The target is the PRC barrel domain of RimM from Prochlorococcus marinus, a factor that helps the small ribosomal subunit mature. Its site is a surface of strands and loops that mixes hydrophobic and charged side chains, and the binder is an antibody Fv. Every structure and binding outcome described here is computed rather than measured.

Target sequence: EGEFHLLDLVGLEARLQAEGPAIGHVIDLTTAGNDLLEIELLTGRRVLVPFVEAIVPEVQLNQGWLRLTPPPGL

Starting design: VH: QVQLVQSGAEVKKPGASVKVSCKASGYSFIDSAFHWVRQAPGQGLEWMGKILIEKNRQKYAPRLQDRVTMTRDTSTSTVYMELSSLRSEDTAVYYCARQEWDEPDKEYWGQGTTVTVSS VL: DVVMTQSPLSLPVTLGQPASISCKSSQSLQEIFFVTGLNWFQQRPGQSPRRLIYEVSKRDSGVPDRFSGSGSGTDFTLKISRVEAEDVGVYYCMQLNIAPGTFGQGTRLEIK

Predicted starting complex, target first:
């Protein structure tokens, strides 16, 4: 019954810190091949984020947010 | 050509509410995000919040979130910003600004709506 | 909230000369998946704001190439290589990297 958990991610607020301000939110997900979150940043820019622990270490469905640790800019 | 036309000037008493409209034309309303920004007389700009049209999601500035509501009507391609419990310090020009996610190099602004709150 | 501090607040410039406006943020604007949400706006007298620069250094469509942006971390700069009469107005930086979006206090550019 894990399919409901992936769909529950859409709409979550994205944060860099658990108690920090929003940087964006999840607007969609793609499950073909690898699980990717489509996140819209506050500016409107959309980015694809791998749904892996190294990049998304914390998900708080009841509180409505997830925490990201983006890799350093390349 | 994209154009944002805002509703006309309003004069309100303290404690009242105001609802400003921003009507979009030109292309798909659904793919847009709208920001609301206000400017008190002789002052700088203040971000009030944003609304994503397709998902109907809002993010408000914390100082205003108890008093501001942003809504949209997809049938008329119009966004609304409502500010309640008005005070004299809410006197400002209110702007809507539109950005489409796939055209990051373009941002469109309405002409502004003057809201005056006087006792 | 991230406080954006501009300098100078008043900038008289001779026509044809360069102009430079500084914007400092109270905390580092972390690059998020190659995006830093730092923008520059121009407001001519009596007009709505107009975005000039997005994501630190990218010009909006239709903005003359005499406008350029640069910076990272806490320090950002808008430059006008040759000031023209139409450039009179107030310039704002804004961060929209994290909520809430916040503007600098503005820099009034005037021809002296």
């Amino acid at each position: 019954e894990g399919e409901f958990h992936l769909l529950d991610l859409v709409g979550l607020e994205a944060r860099l810190q658990a108690e920090g301000p929003a940087i964006g939110h999840v607007i969609d997900l793609t499950t073909a091949g690898n699980d990717l979150l489509e996140i819209e940043l506050l500016t409107g820019r959309r980015v694809l984020v791998p749904f892996v622990e190294a990049i998304v270490p914390e998900v708080q469905l009841n509180q409505g947010w997830l925490r990201l640790t983006p890799p350093p800019g390349l | 050509q994209v154009q944002l036309v805002q509703s006309g000037a309003e004069v309100k008493k303290p404690g009242a509410s105001v609802k400003v409209s921003c009507k979009a034309s030109g292309y798909s309303f659904i793919d847009s995000a709208f920001h609301w920004v206000r400017q008190a007389p002789g002052q700088g700009l203040e971000w009030m919040g944003k609304i994503l049209i397709e998902k109907n999601r809002q993010k408000y500035a914390p100082r205003l979130q108890d008093r501001v509501t942003m809504t949209r009507d997809t049938s008329t391609s119009t966004v609304y910003m409502e500010l309640s419990s008005l005070r004299s310090e809410d006197t400002a020009v209110y702007y809507c600004a539109r950005q489409e996610w796939d055209e990051p190099d373009k941002e469109y602004w309405g002409q502004g709506t003057t809201v005056t709150v006087s006792s | 909230d991230v406080v954006m501090t501009q300098s100078p607040l008043s900038l008289p410039v001779t026509l044809g000369q360069p102009a430079s406006i500084s914007c400092k943020s109270s905390q580092s604007l972390q690059e998020i998946f190659f995006v830093t949400g730092l923008n520059w706006f121009q407001q001519r007298p009596g007009q709505s704001p107009r975005r000039l620069i997005y994501e630190v250094s990218k010009r909006d469509s239709g903005v003359p190439d005499r406008f350029s942006g640069s910076g990272s971390g806490t320090d950002f700069t808008l430059k006008i290589s040759r000031v023209e009469a139409e450039d009179v107005g107030v310039y704002y930086c804004m961060q929209l990297n994290i909520a809430p979006g916040t503007f600098g206090q503005g820099t009034r550019l005037e021809i002296k």

Binder residues carry H: for the heavy chain or L: for the light chain, and are numbered sequentially along each chain. Target residues have no prefix. Each design is compared with the working design, the best one so far, which at first is the starting design.

## Design 1: L:F34Y

With L:F34Y, predicted binding stays about level. This CDR-L1 ring lies against G73 and L74 at the end of the target chain, whether it is phenylalanine or tyrosine. The added hydroxyl appears to find no partner, and the substitution is not kept.

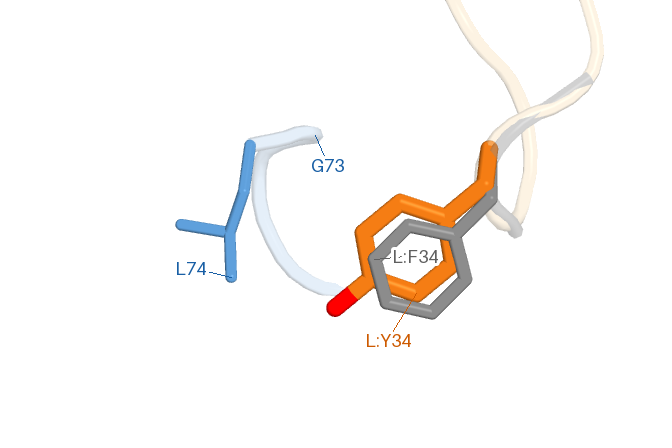
L:F34Y beside G73 and L74, with the old side chain in gray, the new one in orange and target residues in blue. Each close-up shows one of several predicted models, with close polar atoms joined by dashes; the text follows the consensus of the predictions, so the two can differ.

## Design 2: L:F33M

The L:F33M variant is predicted to bind much like the working design. In CDR-L1, phenylalanine covers a hydrophobic patch of V47, V49, I55, P70 and P71. Methionine keeps V47, V49 and P71, while L:Q30 gains contact with L16. An aromatic ring seems unnecessary here, but with nothing gained, phenylalanine stays.

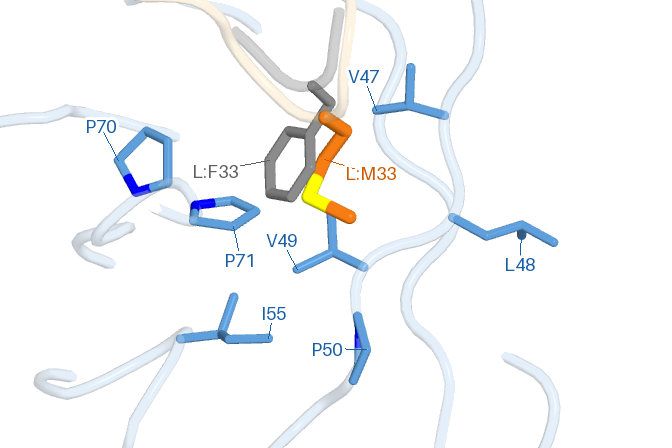
L:F33M with V47, V49, I55, P70 and P71.

## Design 3: H:W101Q + L:G37S

With H:W101Q + L:G37S, engagement with the target likely fades. The CDR-H3 tryptophan originally rests against R46, and L:G37 in CDR-L1 grazes T43. The variant cannot be placed reliably, so its contacts are unknown. Losing an aromatic face against arginine is a plausible cost, but the two effects cannot be separated. Neither substitution is kept.

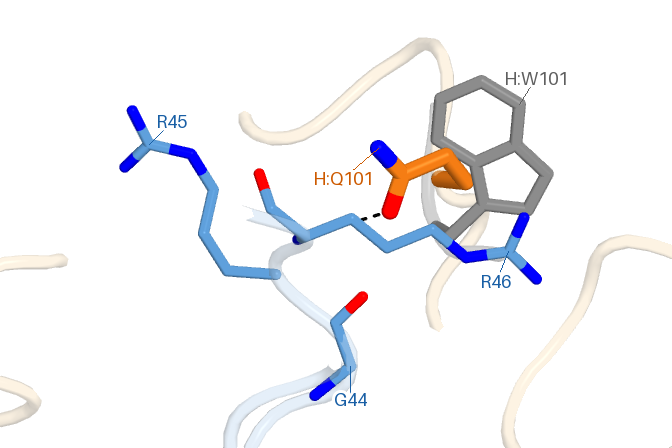
H:W101Q with G44, R45 and R46.

## Design 4: L:I98Q

Modelling suggests that L:I98Q greatly enhances recognition of the target. Isoleucine in CDR-L3 touches P21 and I23; glutamine retains only P21, and L:Q30 comes to rest on L16. A polar amide may suit this position better than a branched hydrocarbon, though the contacts do not explain so large a gain. This becomes the working design.

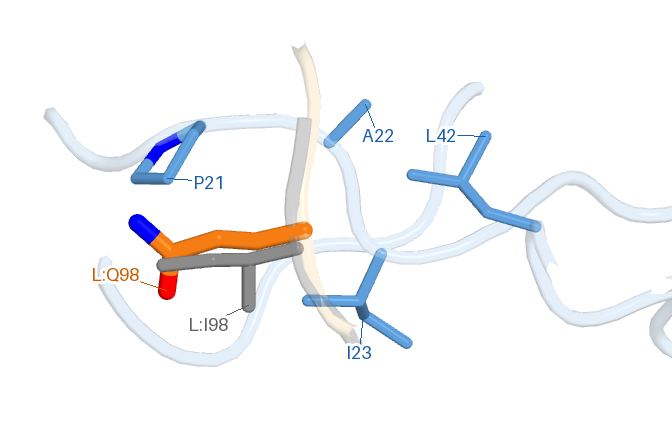
L:I98Q with P21, A22, I23 and L42.

## Design 5: H:Q99N

H:Q99N likely leaves complex formation unaffected. The CDR-H3 glutamine only brushes T43 and G44, and the shorter asparagine still brushes T43. Shortening the amide's reach apparently costs little, and glutamine remains.

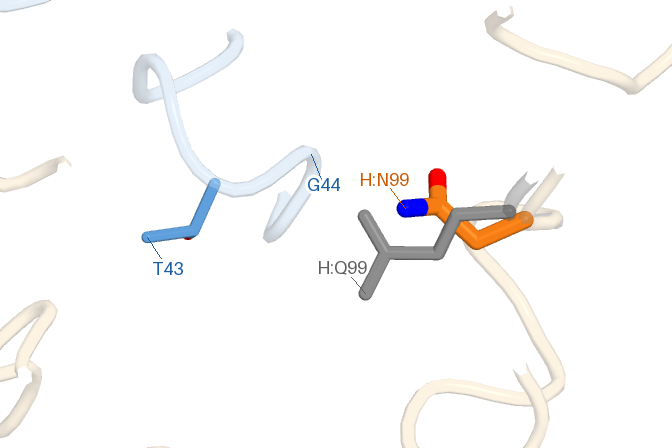
H:Q99N with T43 and G44.

## Design 6: H:K50E + L:N97G

Against the working design, H:K50E + L:N97G is predicted to be far worse. The CDR-H2 lysine forms a salt bridge with E40 and a hydrogen bond to the L42 backbone. Glutamate loses both and merely lies against L42. In CDR-L3, L:N97 skims I23, while glycine skims A22, I23 and L42. A negative charge near E40 is the likelier cause, although this pairing does not isolate it. Both substitutions are dropped.

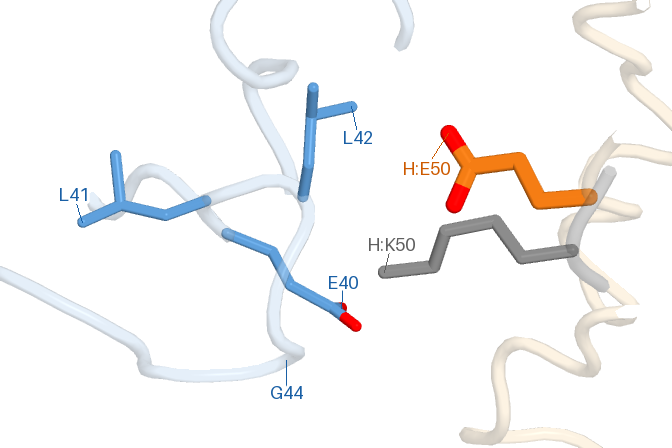
H:K50E with E40, L41, L42 and G44.

## Design 7: L:L96H

With L:L96H, predicted binding drops sharply. Leucine in CDR-L3 fits against L42 and T43, whereas histidine keeps only L42. Elsewhere, H:K50 loses its bonds to E40 and the L42 backbone and L:Q30 leaves L16, although H:L52 gains H25. The rigid, more polar ring may unsettle how both chains sit around this target loop. Leucine stays.

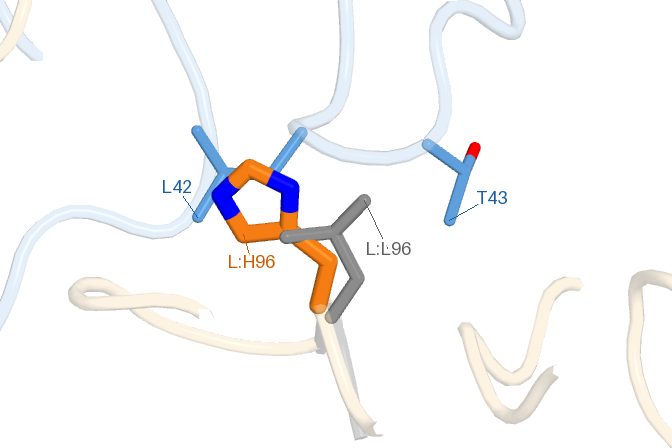
L:L96H with L42 and T43.

## Design 8: H:R57I

The H:R57I variant is predicted to be a stronger binder than the working design. Arginine in CDR-H2 contacts G11, while isoleucine reaches both G11 and H25. Nearby, H:K55 gains V10 and H:K59 gains H25, although L:Q30 loses L16 and L:F33 loses P71. A compact hydrophobic side chain probably lets CDR-H2 settle more closely on the strands. The substitution is carried forward.

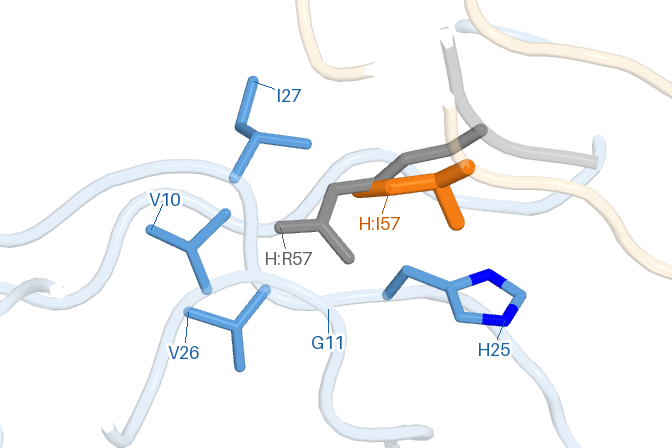
H:R57I with V10, G11, H25, V26 and I27.

## Design 9: H:K50R + L:F34G

With H:K50R + L:F34G, engagement with the target likely intensifies. Arginine keeps the positive charge but trades lysine's bonds to E40 and the L42 backbone for a hydrogen bond to H25. L:F34 has no stable target contact by this stage, and neither does glycine. The gain could reflect arginine's longer reach, a more flexible CDR-L1, or both. The pair enters the working design.

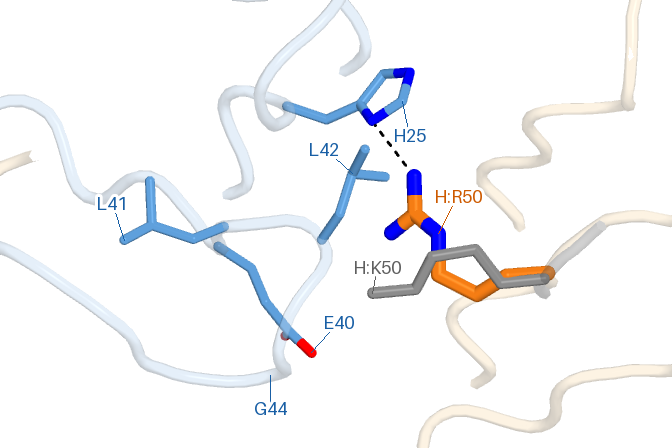
H:K50R with H25, E40, L41, L42 and G44.

## Design 10: L:A99S

Modelling suggests that L:A99S has little effect on recognition. This CDR-L3 residue forms a backbone-to-backbone hydrogen bond with A22, and serine preserves it. The hydroxyl seems small enough to fit without adding anything useful, so alanine remains.

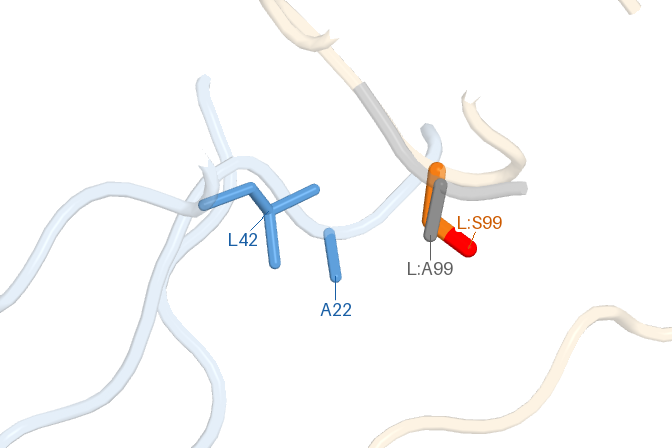
L:A99S with A22 and L42.

## Design 11: L:Q30Y

L:Q30Y likely makes little difference to complex formation. Glutamine in CDR-L1 just reaches L16, and tyrosine finds no lasting partner. H:R50 gains contact with L42, and L:F33 replaces L:V35 against L41. The position appears peripheral, and the substitution is not kept.

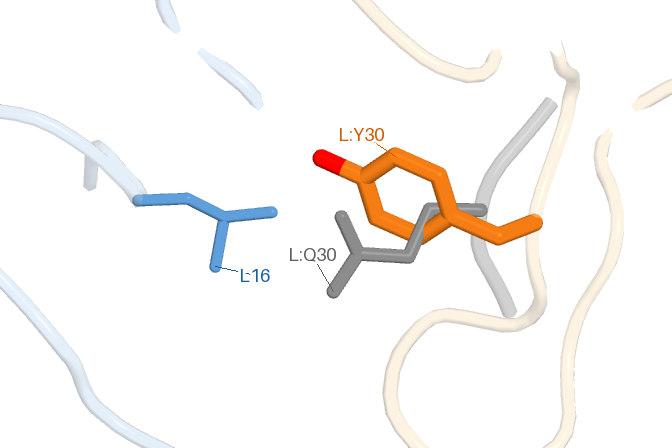
L:Q30Y with L16.

## Design 12: L:A99L

Compared with the working design, L:A99L is computed to be far worse. Leucine keeps the backbone bond to A22 and adds packing against A22 and L42. H:R50 gains a hydrogen bond to the L41 backbone, and H:K55 gains packing with I27 and a salt bridge with D28. Meanwhile, H:K59 leaves A22 and L:V35 leaves L41.

These contacts alone do not explain the penalty. Since serine is tolerated, leucine's bulk may force a less favorable fit. Alanine stays.

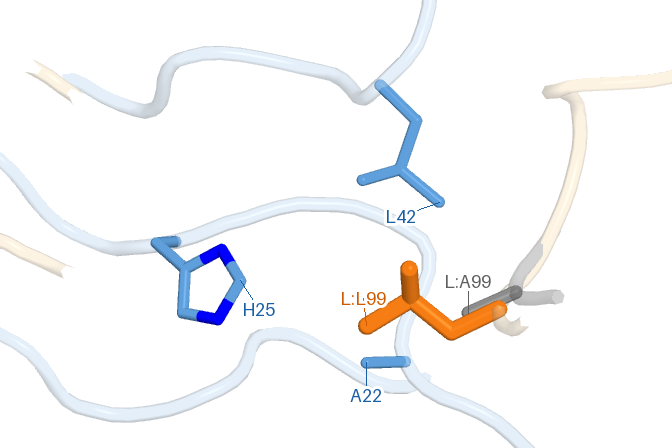
L:A99L with A22, H25 and L42.

## Design 13: H:Q58I

Given H:Q58I, predicted binding holds level. Either residue at this CDR-H2 position only grazes H25. H:R50 gains a hydrogen bond to the L41 backbone and contact with L42, H:I57 reaches I27, and L:V35 loses L41. These shifts bring no evident net benefit, and the working design is unchanged.

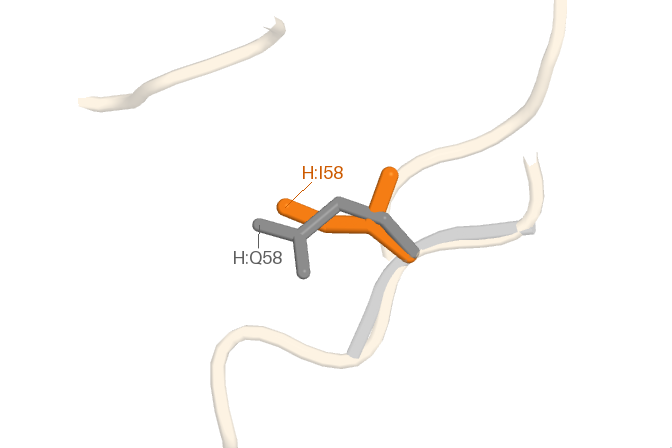
H:Q58I, with no target residue near enough to be drawn.

## Design 14: L:F33G

The L:F33G variant is expected to bind about as well as the working design. Phenylalanine now covers V47, V49, L68 and P70, whereas glycine makes only glancing contact with L41, V47 and L74. L:I32 takes over L41 from L:V35, and H:R50 meets L42. Either these adjustments compensate, or the ring contributes less than its packing suggests, which would also fit the methionine result. Phenylalanine is retained.

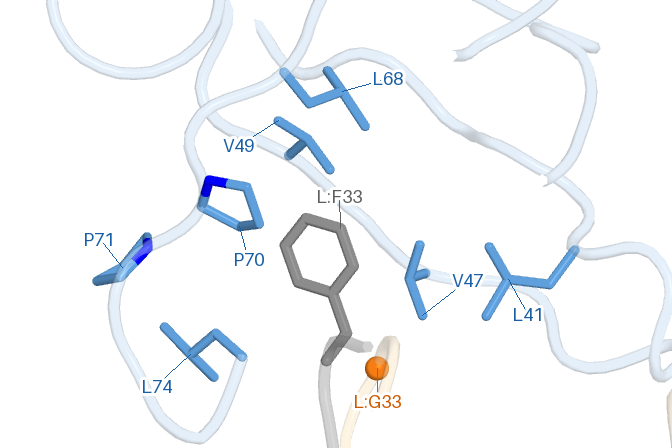
L:F33G with L41, V47, V49, L68, P70 and L74.

## Design 15: H:I57R

With H:I57R, engagement with the target likely fades steeply. The restored arginine touches G11 but gives up H25, and H:K59 also loses H25. Elsewhere, H:K55 gains packing with I27, and L:F33 exchanges L68 for I55 and P71. This reversal agrees with design 8 and supports the inference that packing around H25 matters. Isoleucine stays.

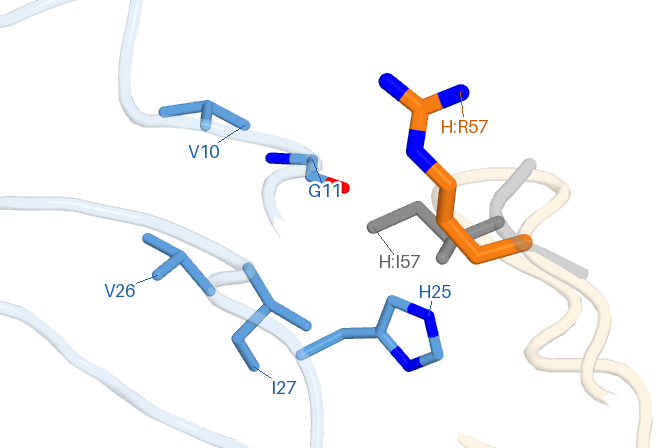
H:I57R with V10, G11, H25, V26 and I27.

## Design 16: L:N97T

Modelling suggests that L:N97T leaves recognition much as it is. Asparagine in CDR-L3 skims I23, and threonine lies just as lightly against A22, I23, L42 and T43. L:F33 replaces L:V35 at L41. Such faint contacts seem to count for little, and the substitution is not kept.

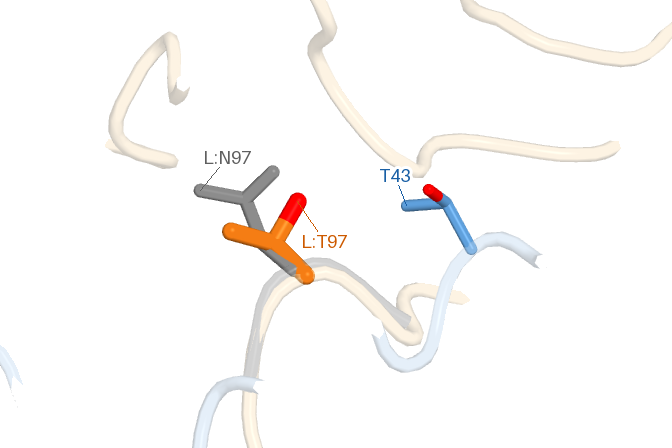
L:N97T with T43.

## The final design

The best design overall is design 9, which carries H:K50R + H:R57I + L:F34G + L:I98Q. It is predicted to bind far better than the starting design, and its interface is modelled with confidence.

Final design: VH: QVQLVQSGAEVKKPGASVKVSCKASGYSFIDSAFHWVRQAPGQGLEWMGRILIEKNIQKYAPRLQDRVTMTRDTSTSTVYMELSSLRSEDTAVYYCARQEWDEPDKEYWGQGTTVTVSS VL: DVVMTQSPLSLPVTLGQPASISCKSSQSLQEIFGVTGLNWFQQRPGQSPRRLIYEVSKRDSGVPDRFSGSGSGTDFTLKISRVEAEDVGVYYCMQLNQAPGTFGQGTRLEIK

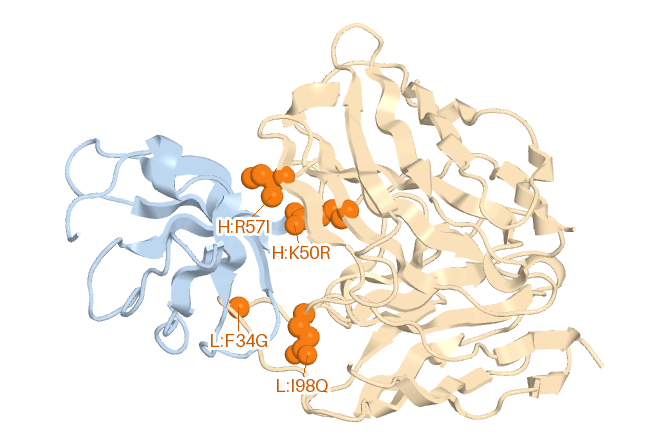
The whole final complex, with the target in pale blue, the binder in pale orange and the side chains that differ from the start as orange spheres.

## What this target wants from a binder

The predictions favor a CDR-H2 that lies close to G11 and H25, with hydrophobic H:I57 in place of arginine. They also favor a positive residue at heavy-chain position 50, although arginine's gain and glutamate's loss each come with a second substitution. In CDR-L3, they favor aliphatic L:L96 against L42 and T43, polar L:Q98 beside P21, and a small residue such as L:A99 where the backbone pairs with A22.

Around these positions, H:K59 forms a salt bridge with E13, L:E55 forms one with R45, and L:I32 covers L16 and I23, though none of them is varied. H:W101 against R46 appears worth keeping, on the evidence of a paired change. Light-chain positions 30, 33 and 97 and heavy-chain positions 58 and 99 tolerate the single substitutions tried, and light-chain position 34 needs no ring.

The changes to avoid, by these predictions, are H:I57R, L:L96H, the added bulk of L:A99L and, probably, an acidic side chain facing E40. Fit around H25 and the L42 loop appears to matter more than the sheer extent of contact.